# Substitutions in a minibinder against a Sphingomonas HIRAN domain-containing protein

Target sequence (possibly a single domain of the protein): MNTERELSLAVVGIGYANADGSNRRFECQLCVPGEPVELRPEPKNKHDEYAVAVFSSRGVQLGYLTAERAPWIGGKLRSGEPAEAVFQELMPTAAAIRVRFGGGAPTLPQRASAGDPEPDFYPDEPAPDWGA

Starting binder, 75 residues: SRHFDALAAFSALFYAYRRNPEVGEALLNLVRTYGREGVLAGFRAYARENAPPEHQDEAEEYAEFLVNEIAEDLQ

Folding the sequences together gives this model.
């Protein structure tokens, strides 16, 4: 019985441009650790109805959660469970965010790579931009 | 690609549940037969045996999500 309510999640697709032309990697570089981010499920995404997009506090999309975790995380969001997410760090091929469920702000790792394995990145993982 | 990791396995199973009618019907029948708690117990045991320690809590949460999605469809 563990009530782990915090976890770090990979944000993938940071090398692709958003539909409006904004640059995801550049926006990740602007994000400060601890800065709020928003998780947005995309149920009408034609590639993956379980996709969950991640947006900066400025409203610029950073990327998507991995397909491995998105359906489960999206399910928690759909159930109405409180969630707060913050930017954690930018890595060479992905970003990391920290999410807390069940109320309260997440806790950033005190040192780099504190407890989060390298993000899963699959070349064939869907992102909404792949089909657009 | 990941080797045997229950978290990855449950993710693949969830997508198969939604997209493959044979898998979908098999999982619906499993929950009909053993109930939500029976299937969840089995999936949690699988998670404990087949996930690295750092993934076990997440794998068990995913198992619960998967079983709840199936049980919701039976209503």

The site on the target combined an exposed nonpolar surface, formed by Y50, P71 and W72, with acidic residues (D48, E49, E68) and basic ones (R69, K76, R78). Helix 1 of the starting binder lay against the target's D48–Y50 loop, A67, E68 and P71, while helix 4 covered W72 and reached the basic side chains. All structures and outcomes here were computed rather than measured, so every effect on binding should be read as a prediction.

1. E58N replaced a helix 4 glutamate that formed a salt bridge with target R69 and rested against target L7 and W72. Predicted affinity was lower than for the parent sequence, meaning the best design so far. The variant could not be placed reliably on the target, plausibly because a neutral amide cannot supply the charge that paired with the arginine.

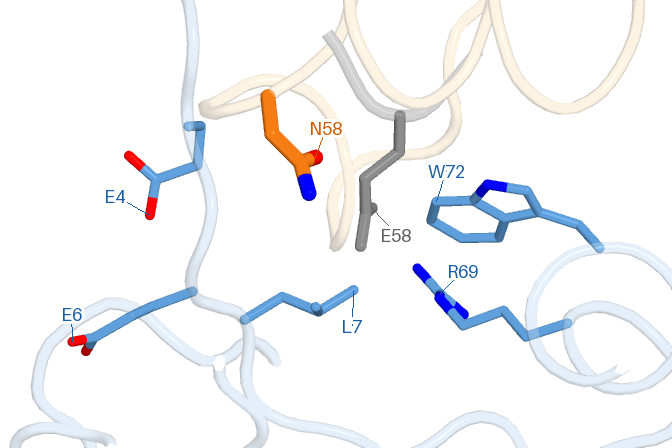
Binder E58N overlaid on the earlier pose, with the old side chain gray, the new one orange, and target residues including L7, R69 and W72 blue. Only one of the repeated predictions is pictured each time, with dashes for its possible hydrogen bonds; the text follows the consensus of the predictions, so the two can differ.

2. R19K exchanged one basic residue for another in helix 1, where the arginine paired with target E49. Predicted binding was about the same, and the parent sequence was retained. The lysine found no lasting partner and the binder shifted. Binder Y15 moved from target D48 and P71 to E68, while binder R18 gained a salt bridge to target D48 and binder E69 a hydrogen bond to target Y50. These gains may have offset the losses.

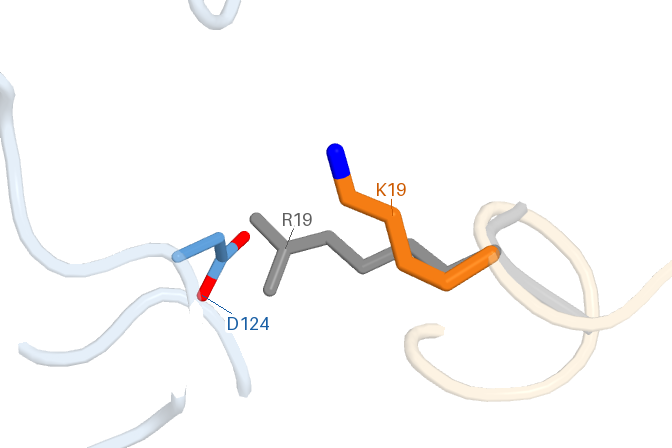
Binder R19K, with the old binder overlaid on the new pose and target D124 drawn.

3. E58V put a branched, nonpolar side chain in place of the glutamate that touched target L7, R69 and W72. The variant underperformed in silico and had no dependable binding mode. Together with E58N, this suggested that the position needed its negative charge.

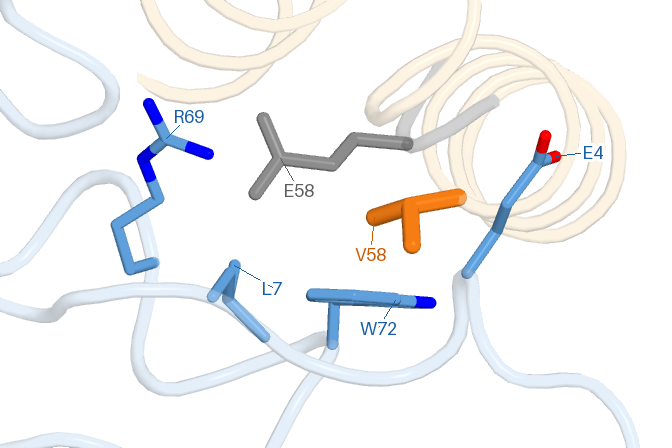
Binder E58V with target E4, L7, R69 and W72.

4. E61Y changed a helix 4 glutamate that lay against target W72 and paired with target K76. The variant was predicted to bind worse, and its placement was uncertain. The large ring may have fitted poorly beside the tryptophan, or the acid may have been missed near the lysine.

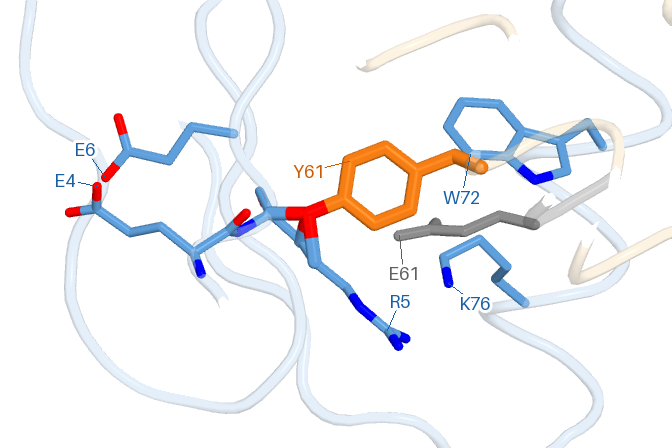
Binder E61Y with target residues including W72 and K76.

5. E69F substituted an aromatic ring for the helix 4 glutamate that formed a salt bridge with target R78. It was predicted to diminish binding, so the starting design remained the parent sequence. No well-defined complex emerged, and loss of the charge pair was a likely cause.

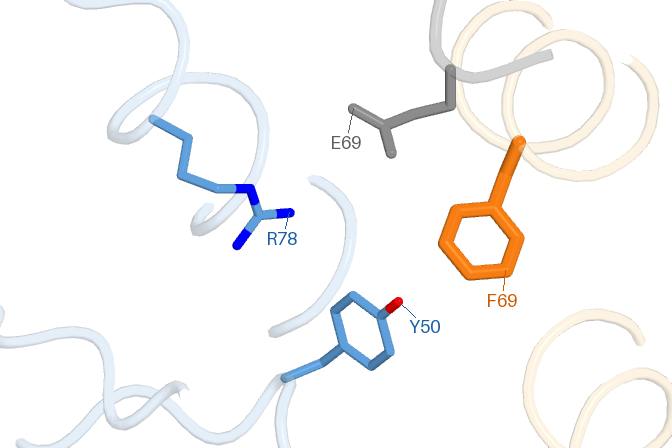
Binder E69F with target Y50 and R78.

6. Y15R replaced a helix 1 tyrosine that hydrogen-bonded to target D48 and sat against D48, Y50 and P71. The variant outperformed the parent sequence in silico and took its place. The arginine formed a salt bridge with target D48 and a hydrogen bond to the backbone of target A67, so a long, positive side chain probably suited this acidic edge. The binder also shifted: its Y62 gained a hydrogen bond to the target E68 backbone, while its R18 lost a hydrogen bond to target Y50 and its E61 lost the salt bridge to target K76.

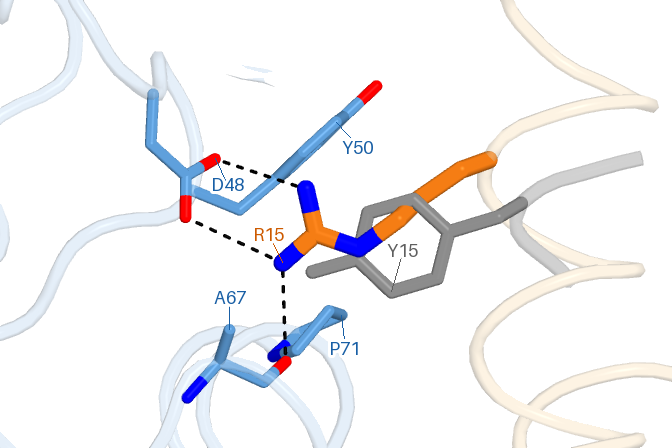
Binder Y15R with target D48, Y50, A67 and P71.

7. A8P and E58D were made together. Binder A8, in helix 1, had a backbone hydrogen bond to target E68, and binder E58 still met target R69 and W72. Predicted affinity was higher, and both substitutions were carried forward. The proline rested against target E68 without that hydrogen bond, the aspartate kept both the salt bridge and the tryptophan contact, and binder L7 now reached target R69. Unlike asparagine and valine, aspartate preserved the charge at position 58, although the gain could not be assigned to either substitution alone.

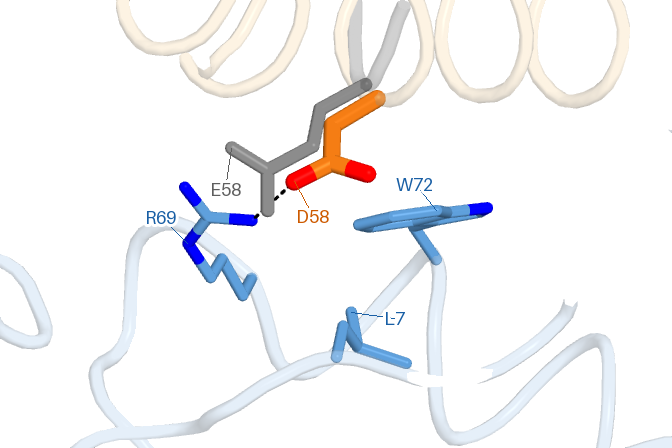
Binder E58D with target L7, R69 and W72.

8. L7I, F14Y and E61D spanned both helices. Binder L7 touched target E68 and R69, and binder F14 lay on target Y50 and P71. Binder E61 met target W72 and, in this parent sequence, again paired with target K76. The combination was predicted to boost binding, and all three were kept. Each new residue retained its predecessor's packing partners, while Y14 added a hydrogen bond to target R78 and D61 gave up the salt bridge. Binder R15 also settled against target Y50, and binder D58 against target R69. A closer overall fit may explain the result, but no substitution was tested separately.

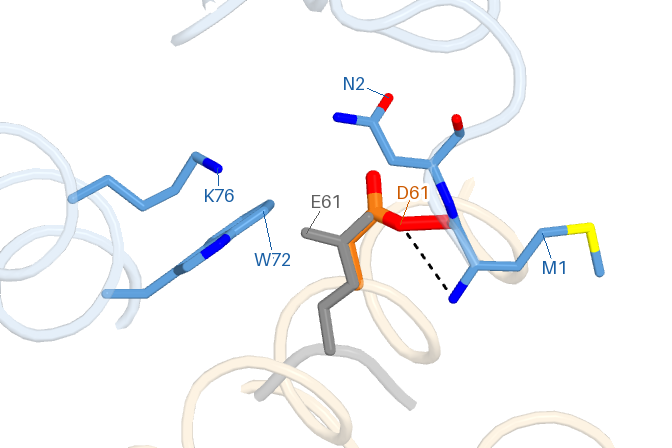
Binder E61D with target M1, N2, W72 and K76.

9. E54L and F65L altered a loop glutamate that only grazed target A114 and a helix 4 phenylalanine that covered target P71, W72 and G75. The pair underperformed in silico and was dropped. Binder L54 made no lasting contact, L65 no longer reached target P71, and D58 lost its packing against target R69. Binder D61 gained a hydrogen bond to target W72 and a salt bridge to target K76. Reduced coverage of the nonpolar surface probably outweighed those gains, though E54L may have contributed.

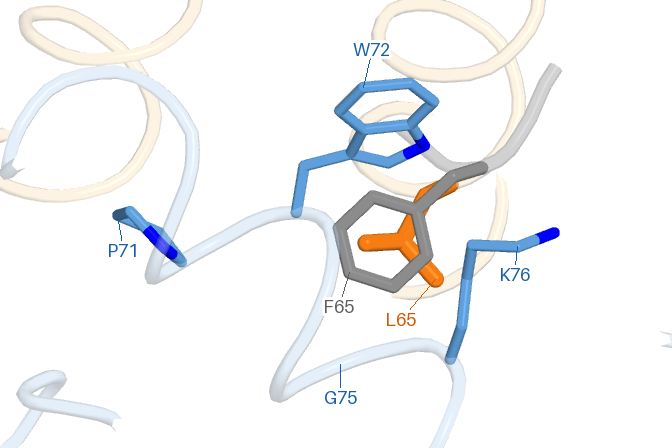
Binder F65L with target P71, W72, G75 and K76.

10. R2Q removed a charge from the binder's N-terminal loop, where the arginine had no persistent contact with the target. Predicted affinity was essentially unchanged, and the substitution was not adopted. The glutamine likewise found no partner, consistent with a position outside the interface.

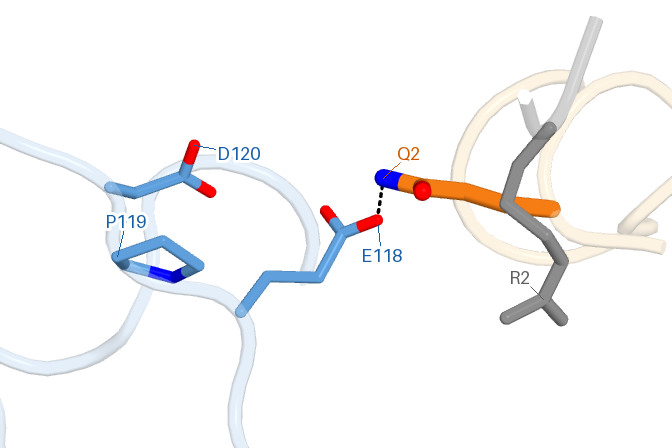
Binder R2Q with target E118, P119 and D120.

11. R19P, D61T and Y62K were combined. Binder R19 only brushed target E49, Y50 and A132, whereas D61 and Y62 both lay against target W72, with Y62 also hydrogen-bonded to the target E68 backbone. The variant was predicted to bind far worse and had no reliable orientation. Proline could have distorted helix 1, threonine removed an acid, and lysine replaced an aromatic ring with a positive charge near basic target residues. Any of these might have been responsible.

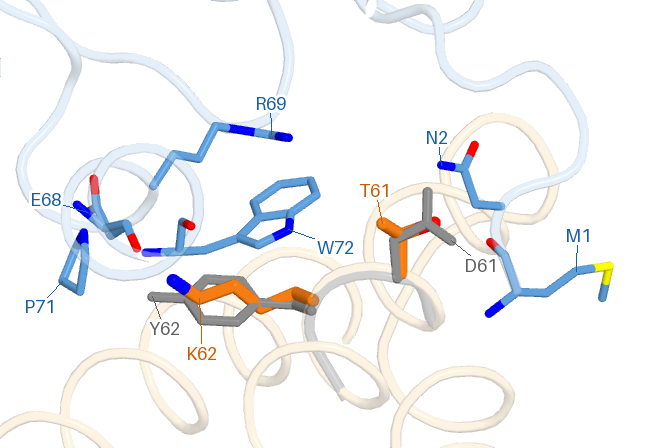
Binder Y62K and D61T overlaid on the earlier pose, with target residues including E68, R69, P71 and W72.

12. I7K introduced a positive charge where the binder's isoleucine leaned on target E68 and R69. Predicted affinity was much lower, and the new contacts could not be established. Lysine might have paired with the glutamate, but repulsion from the arginine and loss of compact nonpolar packing presumably mattered more.

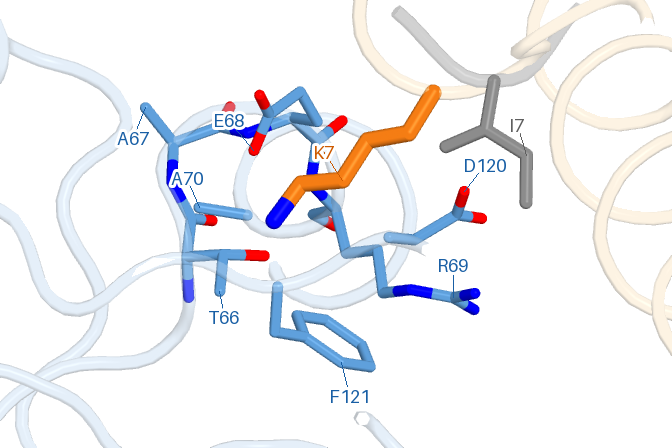
Binder I7K overlaid on the earlier pose, with target residues including E68 and R69.

13. S11H enlarged a helix 1 serine that sat against target E68 and hydrogen-bonded to the backbone of target A67 and E68. The substitution was predicted to diminish binding sharply, leaving no trustworthy model of the complex. An imidazole ring was probably too bulky for a spot where a small hydroxyl approached the target's main chain.

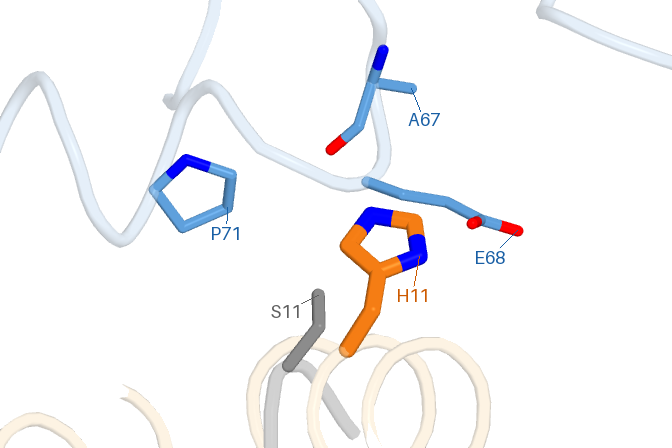
Binder S11H with target A67, E68 and P71.

14. F65S exchanged the ring over target P71, W72 and G75 for a small polar group. This variant underperformed in silico by a wide margin, and the parent sequence from variant 8 stood. The binder's placement became uncertain, most likely because serine could not cover the nonpolar patch.

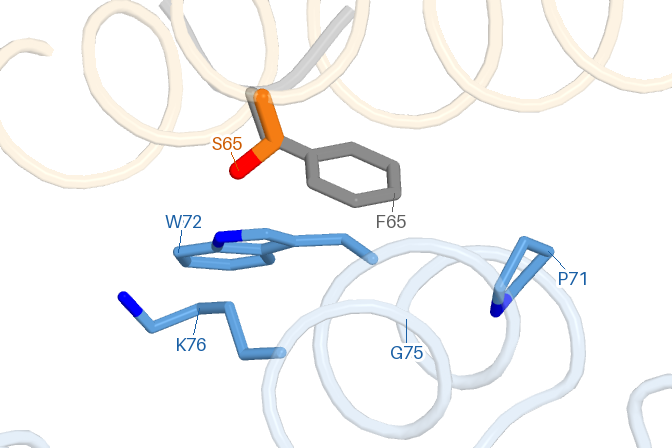
Binder F65S overlaid on the earlier pose, with target P71, W72, G75 and K76.

15. F65W put a larger ring system in place of the same phenylalanine on target P71, W72 and G75. The variant was predicted to bind better and became the parent sequence. Tryptophan touched the same residues, so no new partner explained the gain. Its broader face may have covered them more fully, a reading consistent with the leucine and serine variants.

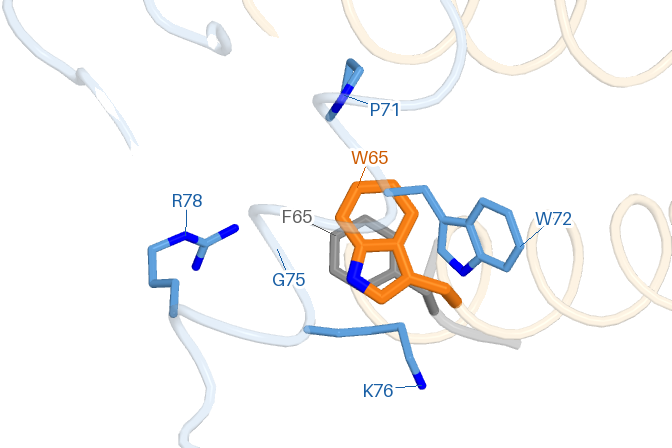
Binder F65W with target P71, W72, G75, K76 and R78.

16. Y14W replaced the helix 1 tyrosine that lay on target Y50 and P71 and by now lacked its hydrogen bond to target R78. The variant performed about as well as the parent sequence in silico, and tyrosine was retained. Tryptophan met the same partners, suggesting that one aromatic ring already covered this surface adequately.

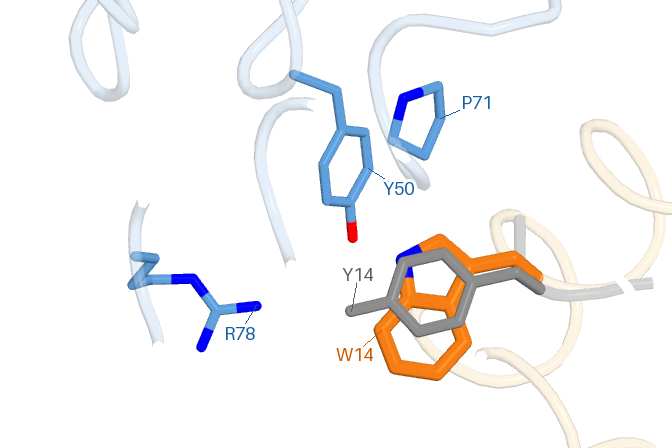
Binder Y14W with target Y50, P71 and R78.

The best design was variant 15, which carried L7I, A8P, F14Y, Y15R, E58D, E61D and F65W. It was predicted to bind far better than the starting binder, and its interface was modelled with confidence.

Final binder sequence: SRHFDAIPAFSALYRAYRRNPEVGEALLNLVRTYGREGVLAGFRAYARENAPPEHQDDAEDYAEWLVNEIAEDLQ

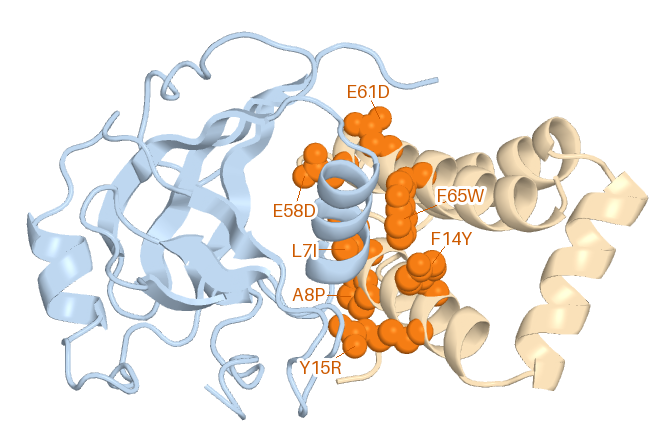
The whole final complex, with the target pale blue, the binder pale orange and the side chains that differ from the start shown as orange spheres.

Against this target, the predictions favored an aromatic center with complementary charges around it. Binder position 65 did best with tryptophan over target P71, W72 and G75, and position 14 accepted tyrosine or tryptophan against target Y50 and P71. Binder Y62 contacted both target W72 and the E68 backbone, though it was never changed alone. Around this center, the favored binder residues were arginine at 15 for target D48, an acid at 58 for target R69, glutamate at 69 for target R78, and an acid at 61 beside target W72. Along target A67–R69, the predictions favored a small hydrogen-bonding serine at binder position 11 and an aliphatic residue at 7. They disfavored removing the charge at 58 or 69, tyrosine at 61, lysine at 7, a bulky side chain at 11 and a smaller one at 65.